# Substitutions in a minibinder for a YokE-like PH domain

The target is a YokE-like PH domain-containing protein from Actinomycetes.

Target sequence: MSESELKRVLHPYLRKETVKVALSVYLGAGWRRAVLGVTERRVLLVKSAYWSVRDKGLLWADPLDEVALGGRPRELHMQGMYTGNTYVRVRRADGSTFRLNPRTNFMGGGDGTRRSVERLYASVENRF

Starting binder: SLRERLLRLDDEWEAVADRLFAPEDDQIQDAVPPATPEDQRTFEALVRELFAIERRMEELAGQ

The two are predicted to dock like this:
């Protein structure tokens, strides 16, 4: 699964903006998939089909300066497989929080996922 | 085609997974129909088929 596939999922929801980060994530207990996008203006979450990467609808989009990230996950390096609490926590503009499992596929993420999570934390400056 | 079958089975799998797991997931906000007794078997069958399709597609792409 490539970065271009992830950007294609985000493309319908962009408004004259460039994707800086595109990250495959799993939601809830892990049975739903989405693509998290960060642009110079916004953070977007787009639902994806689970086994294939394709647009299943915008879940939300918030101004970049109104979204915050929780602490970094500790478990991204273990061959892309997660053990324990390995969530990226995101607080939306409305104050609600979501937990995202960053993985490129069901087998894990490896170095590509780690680099994208690093870019995510570099691109979204607010913390909670 | 394999891709068309993947897309259909993916949608079916998602619907079944939502019925089985949404009541226990505090991050699921959409209402879903209740699970049926057959849903666990359907879920497992779909997982097997989806894995088989993905393996076949990898083989064809790696020619």
């Amino acid at each position: 699964m490539s970065e271009s596939e992830l950007k294609r999922v985000l493309h319908p929801y962009l408004r004259k903006e460039t994707v800086k980060v595109a990250l495959s994530v799993y939601l809830g207990a892990g049975w739903r998939r989405a693509v998290l996008g960060v642009t110079e203006r916004r953070v977007l979450l787009v639902k994806s089909a689970y086994w294939s990467v394709r647009d299943k609808g915008l879940l939300w989009a918030d101004p970049l300066d109104e979204v915050a990230l929780g602490g970094r996950p500790r478990e991204l390096h273990m061959q892309g497989m997660y053990t324990g609490n390995t969530y990226v926590r995101v607080r939306r503009a409305d104050g609600s929080t979501f937990r995202l499992n960053p993985r490129t596929n069901f087998m894990g993420g490896g170095d590509g996922t780690r680099r994208s999570v690093e870019r995510l934390y570099a691109s979204v400056e607010n913390r909670f | 085609s394999l891709r068309e079958r993947l897309l259909r089975l993916d949608d079916e799998w998602e619907a079944v997974a939502d019925r089985l797991f949404a009541p226990e997931d505090d991050q699921i906000q959409d209402a879903v129909p209740p699970a049926t007794p057959e849903d666990q078997r359907t879920f497992e069958a779909l997982v097997r088929e989806l894995f088989a399709i993905e393996r076949r597609m990898e083989e064809l792409a790696g020619q």

All structures and binding outcomes here are computed predictions; none comes from an experiment.

## Design 1

Binder D18 forms a salt bridge with target R32, and binder E54 rests on target W51. What do D18E and E54Q do?

Predicted affinity is essentially unchanged, so the starting binder remains the running best. E18 pairs with target K47 instead, and Q54 adds a hydrogen bond to the target W51 backbone. Binder I28 leaves target R32, so gains and losses may cancel.

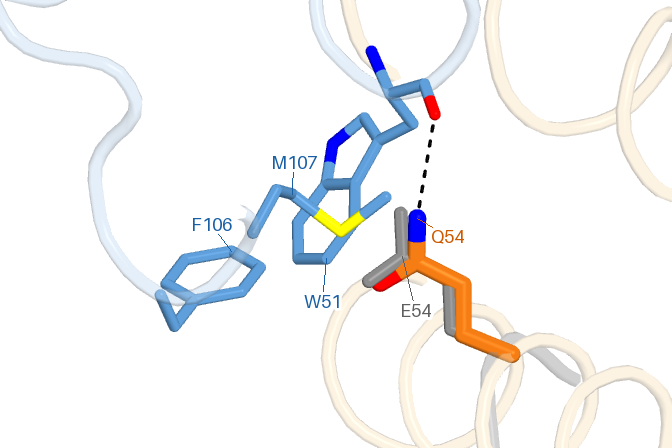
E54Q beside target W51, F106 and M107, with the old side chain gray, the new one orange and the target blue. Dashes in these pictures mark polar contacts in a single prediction; the text counts only contacts that most of the models share.

## Design 2

Binder D10 hydrogen-bonds to the backbone of target Y50, W51 and S52, D18 pairs with target R32, and F21 lies against target W31. How do D10E, D18S and F21L fare?

They are expected to reduce affinity sharply, and no reliable binding arrangement emerges. The longer glutamate may overshoot the loop backbone, though any of the substitutions could contribute.

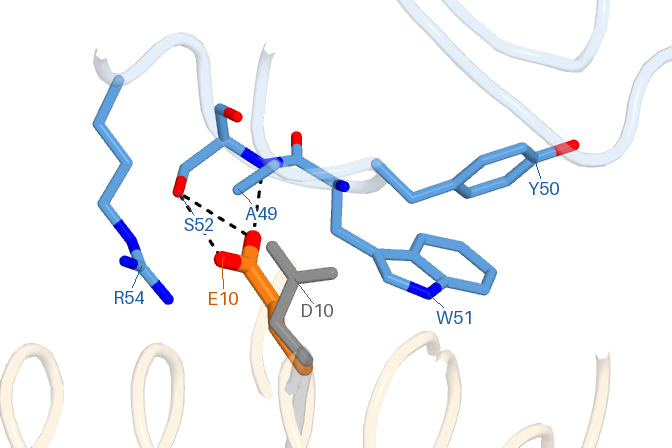
D10E with target Y50, W51 and S52.

## Design 3

Binder D11 forms salt bridges with target R54 and K56, while binder F51 contacts target W51 and F106. What follows from D11F and F51V?

A large drop in affinity is expected, with the binder's placement uncertain. Phenylalanine cannot pair with positive charges, and valine probably covers less aromatic surface.

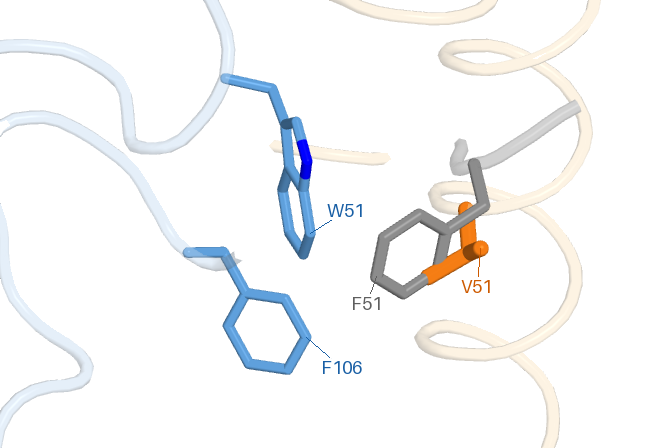
F51V near target W51 and F106.

## Design 4

Binder L6 grazes target W51 and S52, F21 contacts target W31, and Q27 brushes target G28, F98 and R99. What about L6A, F21G and Q27M?

The set is expected to reduce affinity, and its docking is doubtful. Glycine is a plausible cause, since it removes the ring and tends to loosen helices.

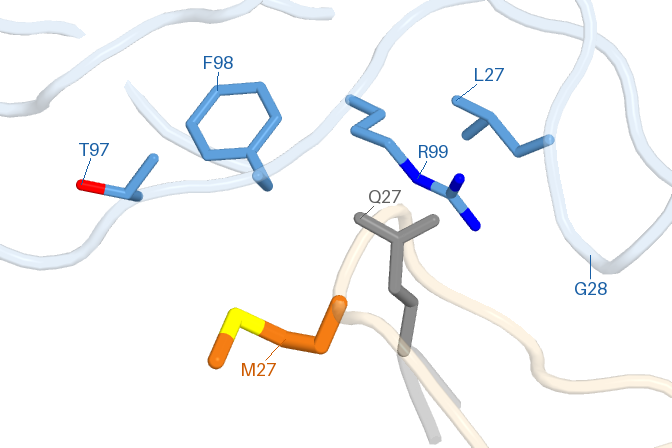
Q27M near target G28, F98 and R99.

## Design 5

Binder L7 leans on target R54, and binder V47 on target W51. What happens with L7D and V47T?

This pair is expected to enhance affinity and becomes the running best. D7 keeps the contact with target R54 and adds a salt bridge and a backbone hydrogen bond, while T47 still touches target W51. Elsewhere, binder Q27 gains a hydrogen bond to target W60, and D10 loses one to target S52. Charge pairing likely helps, although L7D is not tested alone.

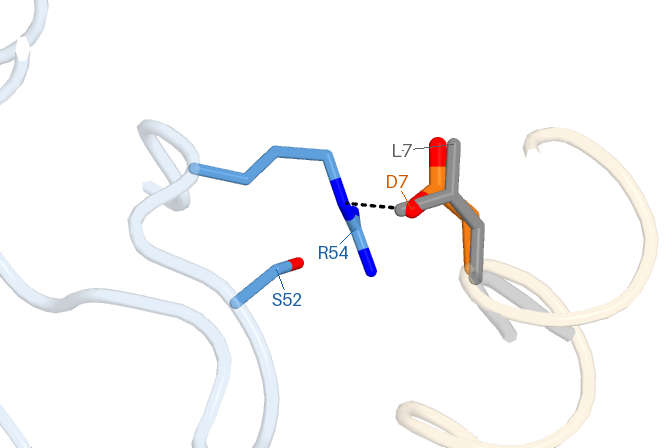
L7D with target S52 and R54.

## Design 6

Binder I28 nestles against target R32, K47 and L59, its backbone hydrogen-bonding to R32. Binder L50 contacts target W51. How do I28N and L50N compare with the running best?

Affinity is expected to fall steeply, and the complex cannot be modelled reliably. Asparagine is probably too polar to replace one or both of these hydrophobic contacts.

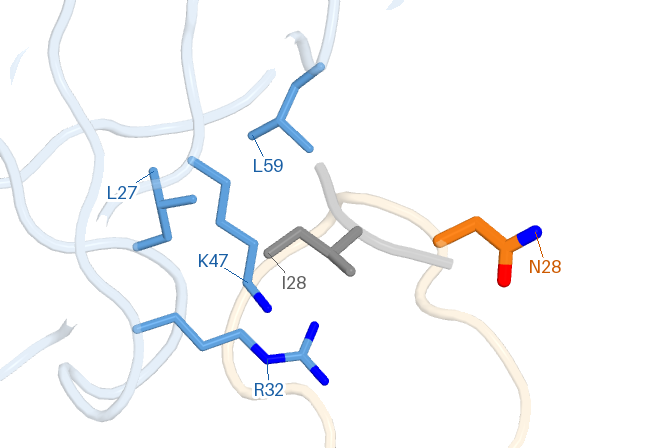
I28N, overlaid on the earlier pose, with target R32, K47 and L59.

## Design 7

Binder D10 grips the target Y50–S52 backbone, Q27 touches target W60 and F98, and I28 meets target R32, K47 and L59. What do D10I, Q27L and I28D bring?

They are expected to reduce affinity greatly, leaving no dependable placement. The first two remove hydrogen-bonding side chains and the third puts charge beside a leucine, so each could be costly.

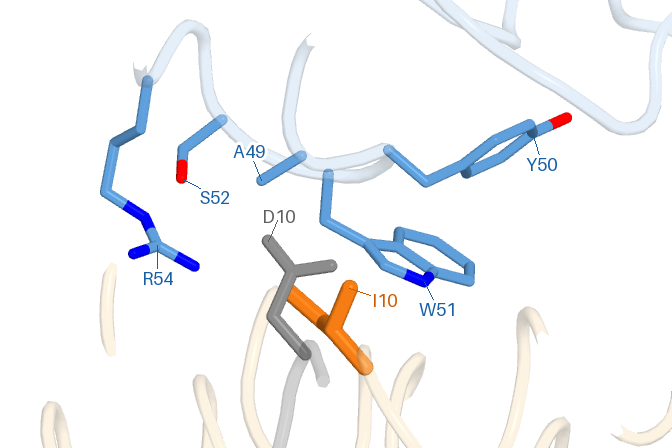
D10I with target Y50, W51 and S52.

## Design 8

Binder E14 forms salt bridges with target K47 and K56, and binder D18 with target R32. What is the effect of E14N and D18I?

The substitutions are expected to enhance affinity, and both enter the running best. The binder shifts: N14 hydrogen-bonds to the target W31 backbone and touches target Y50, I18 lies along target R32, and A17 reaches target W31. Some contacts disappear, including binder Q27's bond to target W60. A closer fit apparently outweighs the lost salt bridges, which are often worth little when exposed to water.

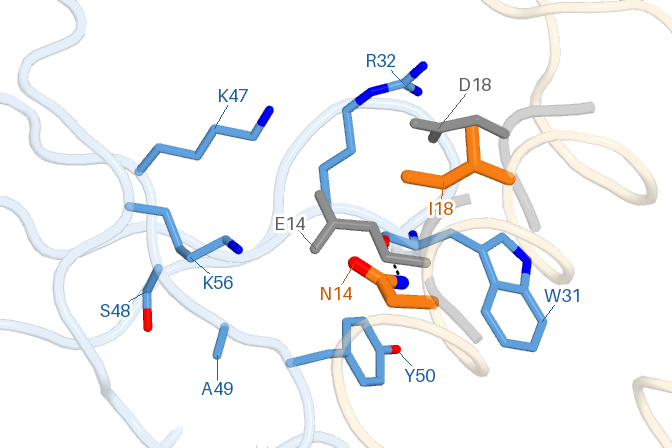
E14N and D18I with target W31, R32, K47, Y50 and K56.

## Design 9

Binder D11 pairs with target R54 and K56, and binder L50 and F51 sit against target W51. Where do D11L, L50A and F51W lead?

Much lower affinity is expected, and the binding geometry is unresolved. Lost charge pairing and reshaped packing around target W51 are both possible causes.

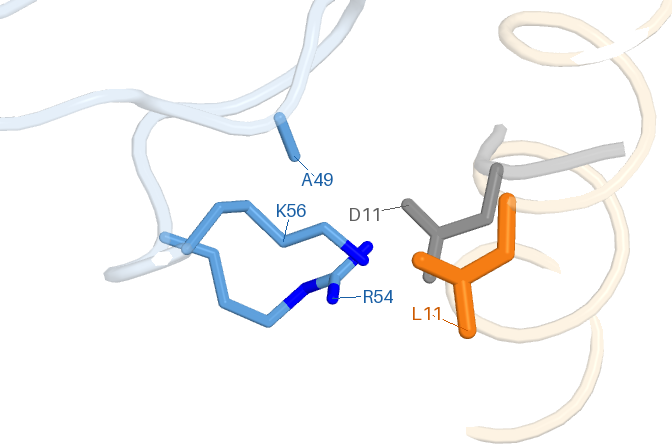
D11L, overlaid on the earlier pose, with target R54 and K56.

## Design 10

Binder N14 bonds to the target W31 backbone and touches target Y50, while F21 contacts target W31. How do N14L and F21W perform?

They are expected to reduce affinity substantially. Both new residues touch target W31, and L14 still meets target Y50, but leucine cannot make the side-chain hydrogen bond available to asparagine. Binder D10 also loses a salt bridge to target R54. Added hydrophobic bulk seems a poor exchange here.

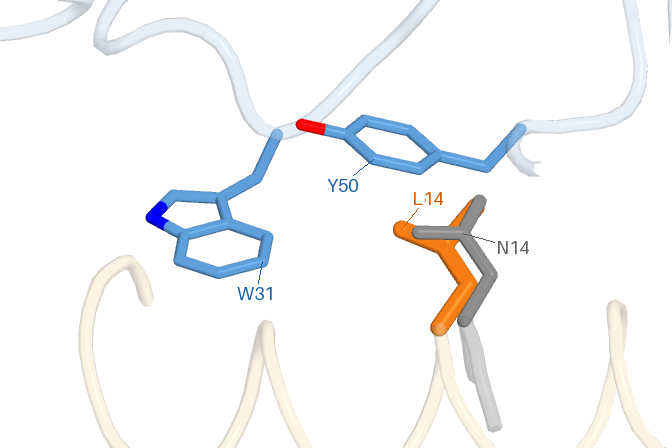
N14L with target W31 and Y50.

## Design 11

Binder D10 holds the target Y50–S52 loop and pairs with target R54. Binder Q27 contacts target F98 and R99. What comes of D10N and Q27G?

The expected reduction in affinity is large. The binder docks differently, with N10 bonding to the backbone of target T104 and F106, and G27 making no lasting contact. The original loop may need a carboxylate to accept its backbone hydrogen bonds.

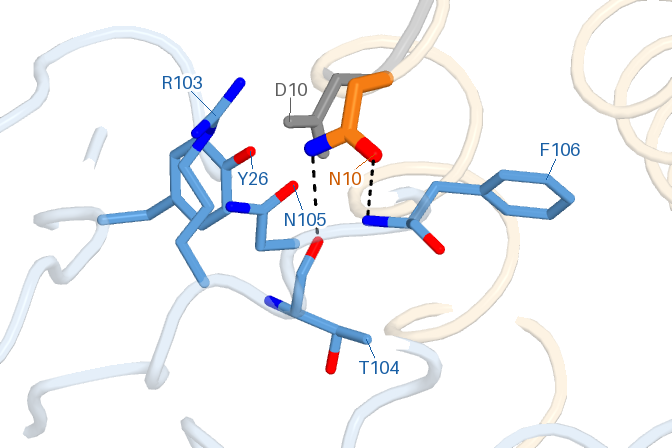
D10N, with the old binder overlaid on the new pose, near target T104 and F106.

## Design 12

Binder A22 touches target W31 and R32, I28 contacts target L27, R32 and L59, and E54 rests on target W51. What do A22R, I28F and E54N yield?

Together they are expected to enhance affinity, and all join the running best. F28 retains isoleucine's partners and also reaches target K47, while binder P23 and D25 settle against target G28. Neither R22 nor N54 holds a persistent contact. The ring may fill its site better, though indirect effects of the other substitutions remain possible.

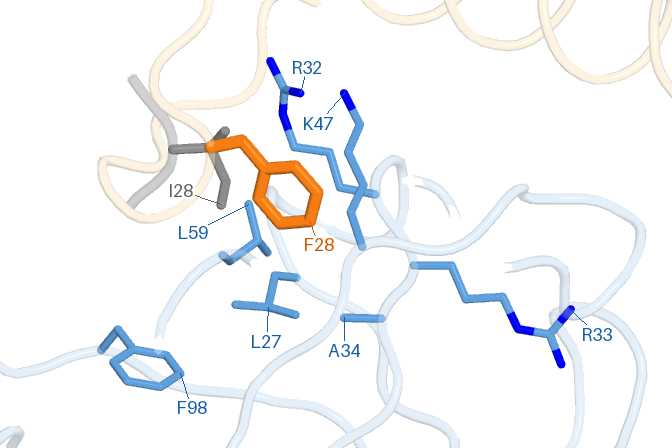
I28F with target L27, R32, K47 and L59.

## Design 13

Binder W13 contacts target W31, Y50 and W51, and N14 bonds to the target W31 backbone. What results from W13L and N14D?

This design is expected to reduce affinity severely and has no trustworthy docking. Leucine probably cannot span the aromatic cluster, and aspartate lacks asparagine's hydrogen-bond donor.

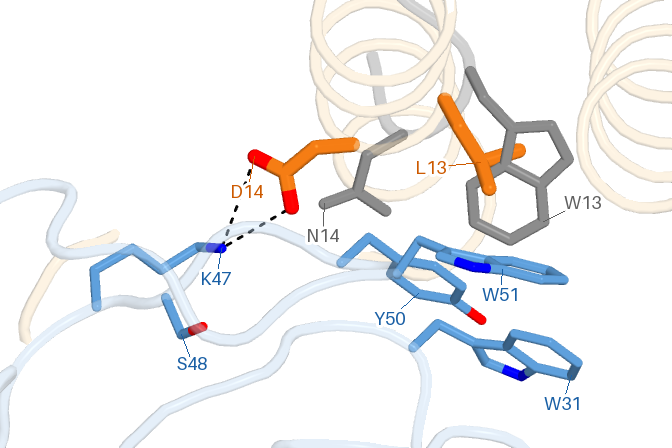
N14D and W13L with target W31, Y50 and W51.

## Design 14

Binder W13 lies in the target's aromatic cluster, F28 contacts target L27, R32, K47 and L59, and D30 pairs with target R32. What if they become W13L, F28A and D30N?

Expected affinity plunges, and the binder's position is unclear. Shrinking both rings and removing a charge probably weakens separate parts of the interface at once.

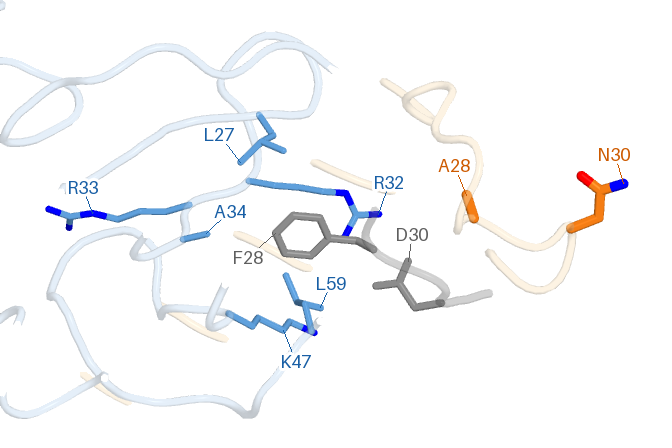
F28A and D30N, overlaid on the earlier pose, with target L27, R32, K47 and L59.

## Design 15

Binder D10 bonds to the target Y50–S52 loop, and F28 sits by target L27, R32, K47 and L59. How do D10Y and F28I turn out?

A major loss of affinity is expected, without a credible bound arrangement. Isoleucine was accommodated at binder position 28 earlier, so suspicion falls mainly on the bulky tyrosine.

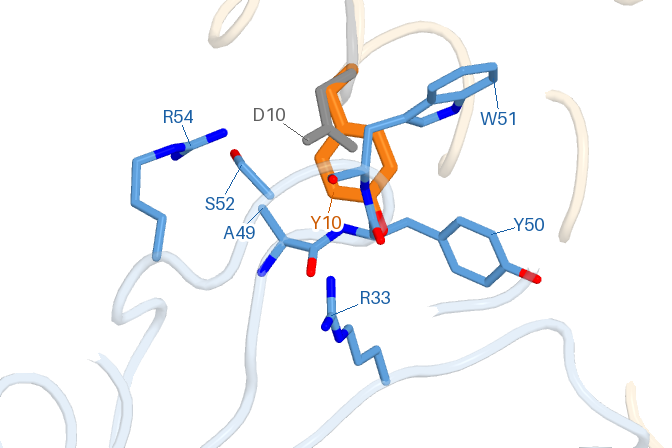
D10Y, overlaid on the earlier pose, with target Y50, W51 and S52.

## Design 16

Binder D11 pairs with target R54 and K56, and L50 contacts target W51. What do D11E and L50H change?

They are expected to reduce affinity. Both new residues keep those partners, but binder D7 and D10 lose hydrogen bonds to target R54 and S52, and binder F51 leaves target W51. The altered shapes may nudge their neighbors out of place.

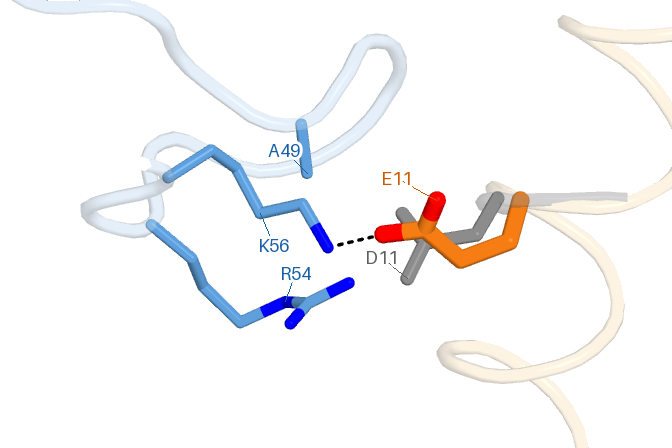
D11E with target R54 and K56.

## Design 17

Binder Q27 touches target L27 and F98 and bonds to target W60, while D30 pairs with target R32. What is the outcome of Q27S and D30K?

Reduced affinity is expected. S27 only skims target L27, and K30 finds no stable partner. Serine is likely too short, and lysine may be repelled by the arginine.

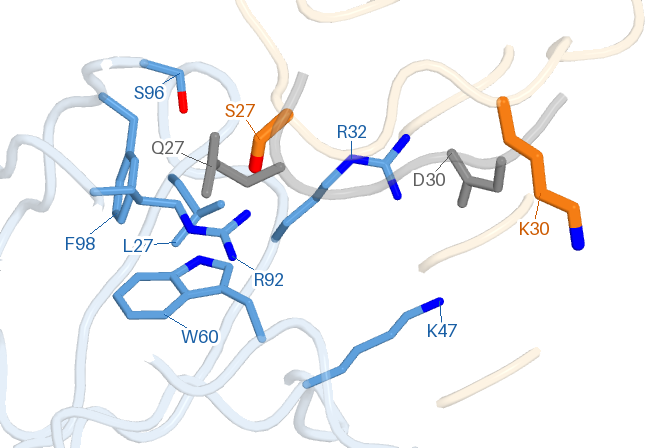
Q27S and D30K with target L27, R32, W60 and F98.

## Design 18

Binder W13 contacts target W31, Y50 and W51, Q27 bonds to target W60, and T47 lightly touches target W51. How do W13M, Q27F and T47D fare?

The combination is expected to reduce affinity drastically, and its placement is unreliable. Methionine lacks tryptophan's broad face and phenylalanine lacks glutamine's amide, but their effects cannot be separated from that of the added charge.

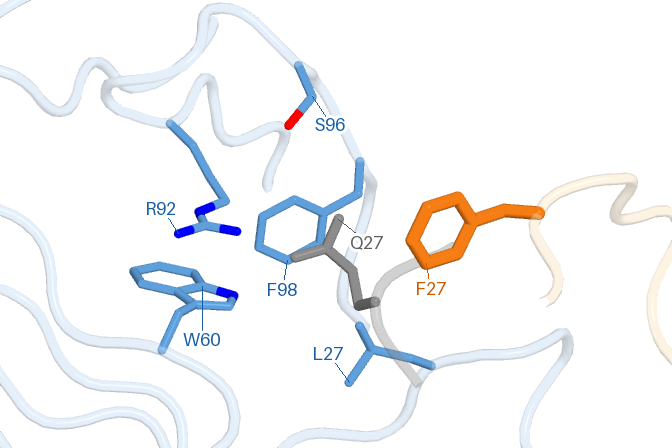
Q27F, overlaid on the earlier pose, with target L27, W60 and F98.

## Design 19

Binder A17 and F21 contact target W31, and F51 contacts target W51 and M107. What follows from A17L, F21L and F51Y?

These are expected to reduce affinity. Both leucines touch target W31, but binder W13 and F43 lose it, and Y51 only brushes target W51. Despite new contacts elsewhere, the packing around both target tryptophans appears disturbed.

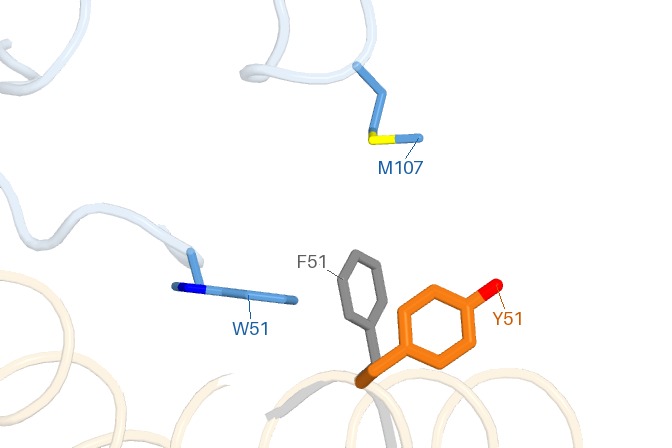
F51Y with target W51 and M107.

## What the predictions favor

Design 12 is the overall best, with far higher predicted affinity than the start. It carries L7D, E14N, D18I, A22R, I28F, V47T and E54N.

Final binder: SLRERLDRLDDEWNAVAIRLFRPEDDQFQDAVPPATPEDQRTFEALTRELFAINRRMEELAGQ

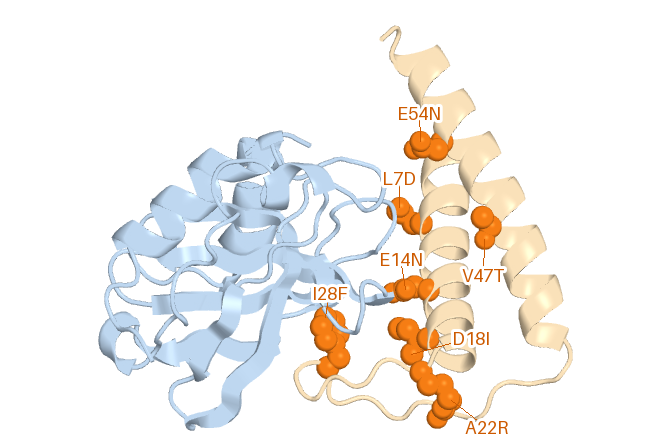
The final complex, with the target pale blue, the binder pale orange and the substituted side chains as orange spheres.

Substitutions always came in groups, so preferences at single positions are inferences.

On the binder's first helix, the predictions favor aspartates at 7 and 11 facing target R54 and K56, and aspartate at 10 against the target Y50–S52 backbone. Binder W13 spans target W31, Y50 and W51. Beside target W31 and R32, the favored binder residues are a hydrogen-bonding N14, a small A17 and hydrophobic I18 and F21.

In the binder's loop, they favor Q27 reaching target W60, a large hydrophobic residue at 28 against target L27, R32, K47 and L59, and an acid at 30 for target R32. On its second helix, F43 contacts target W31, while L50 and F51 cover target W51.

They disfavor replacing binder D10 or D11, even conservatively, shrinking W13, resizing F21 or F51, and putting small or polar residues at 28 or 50. Salt bridges alone are not a sufficient guide, since trading those at binder positions 14 and 18 for a backbone hydrogen bond and packing is expected to enhance affinity.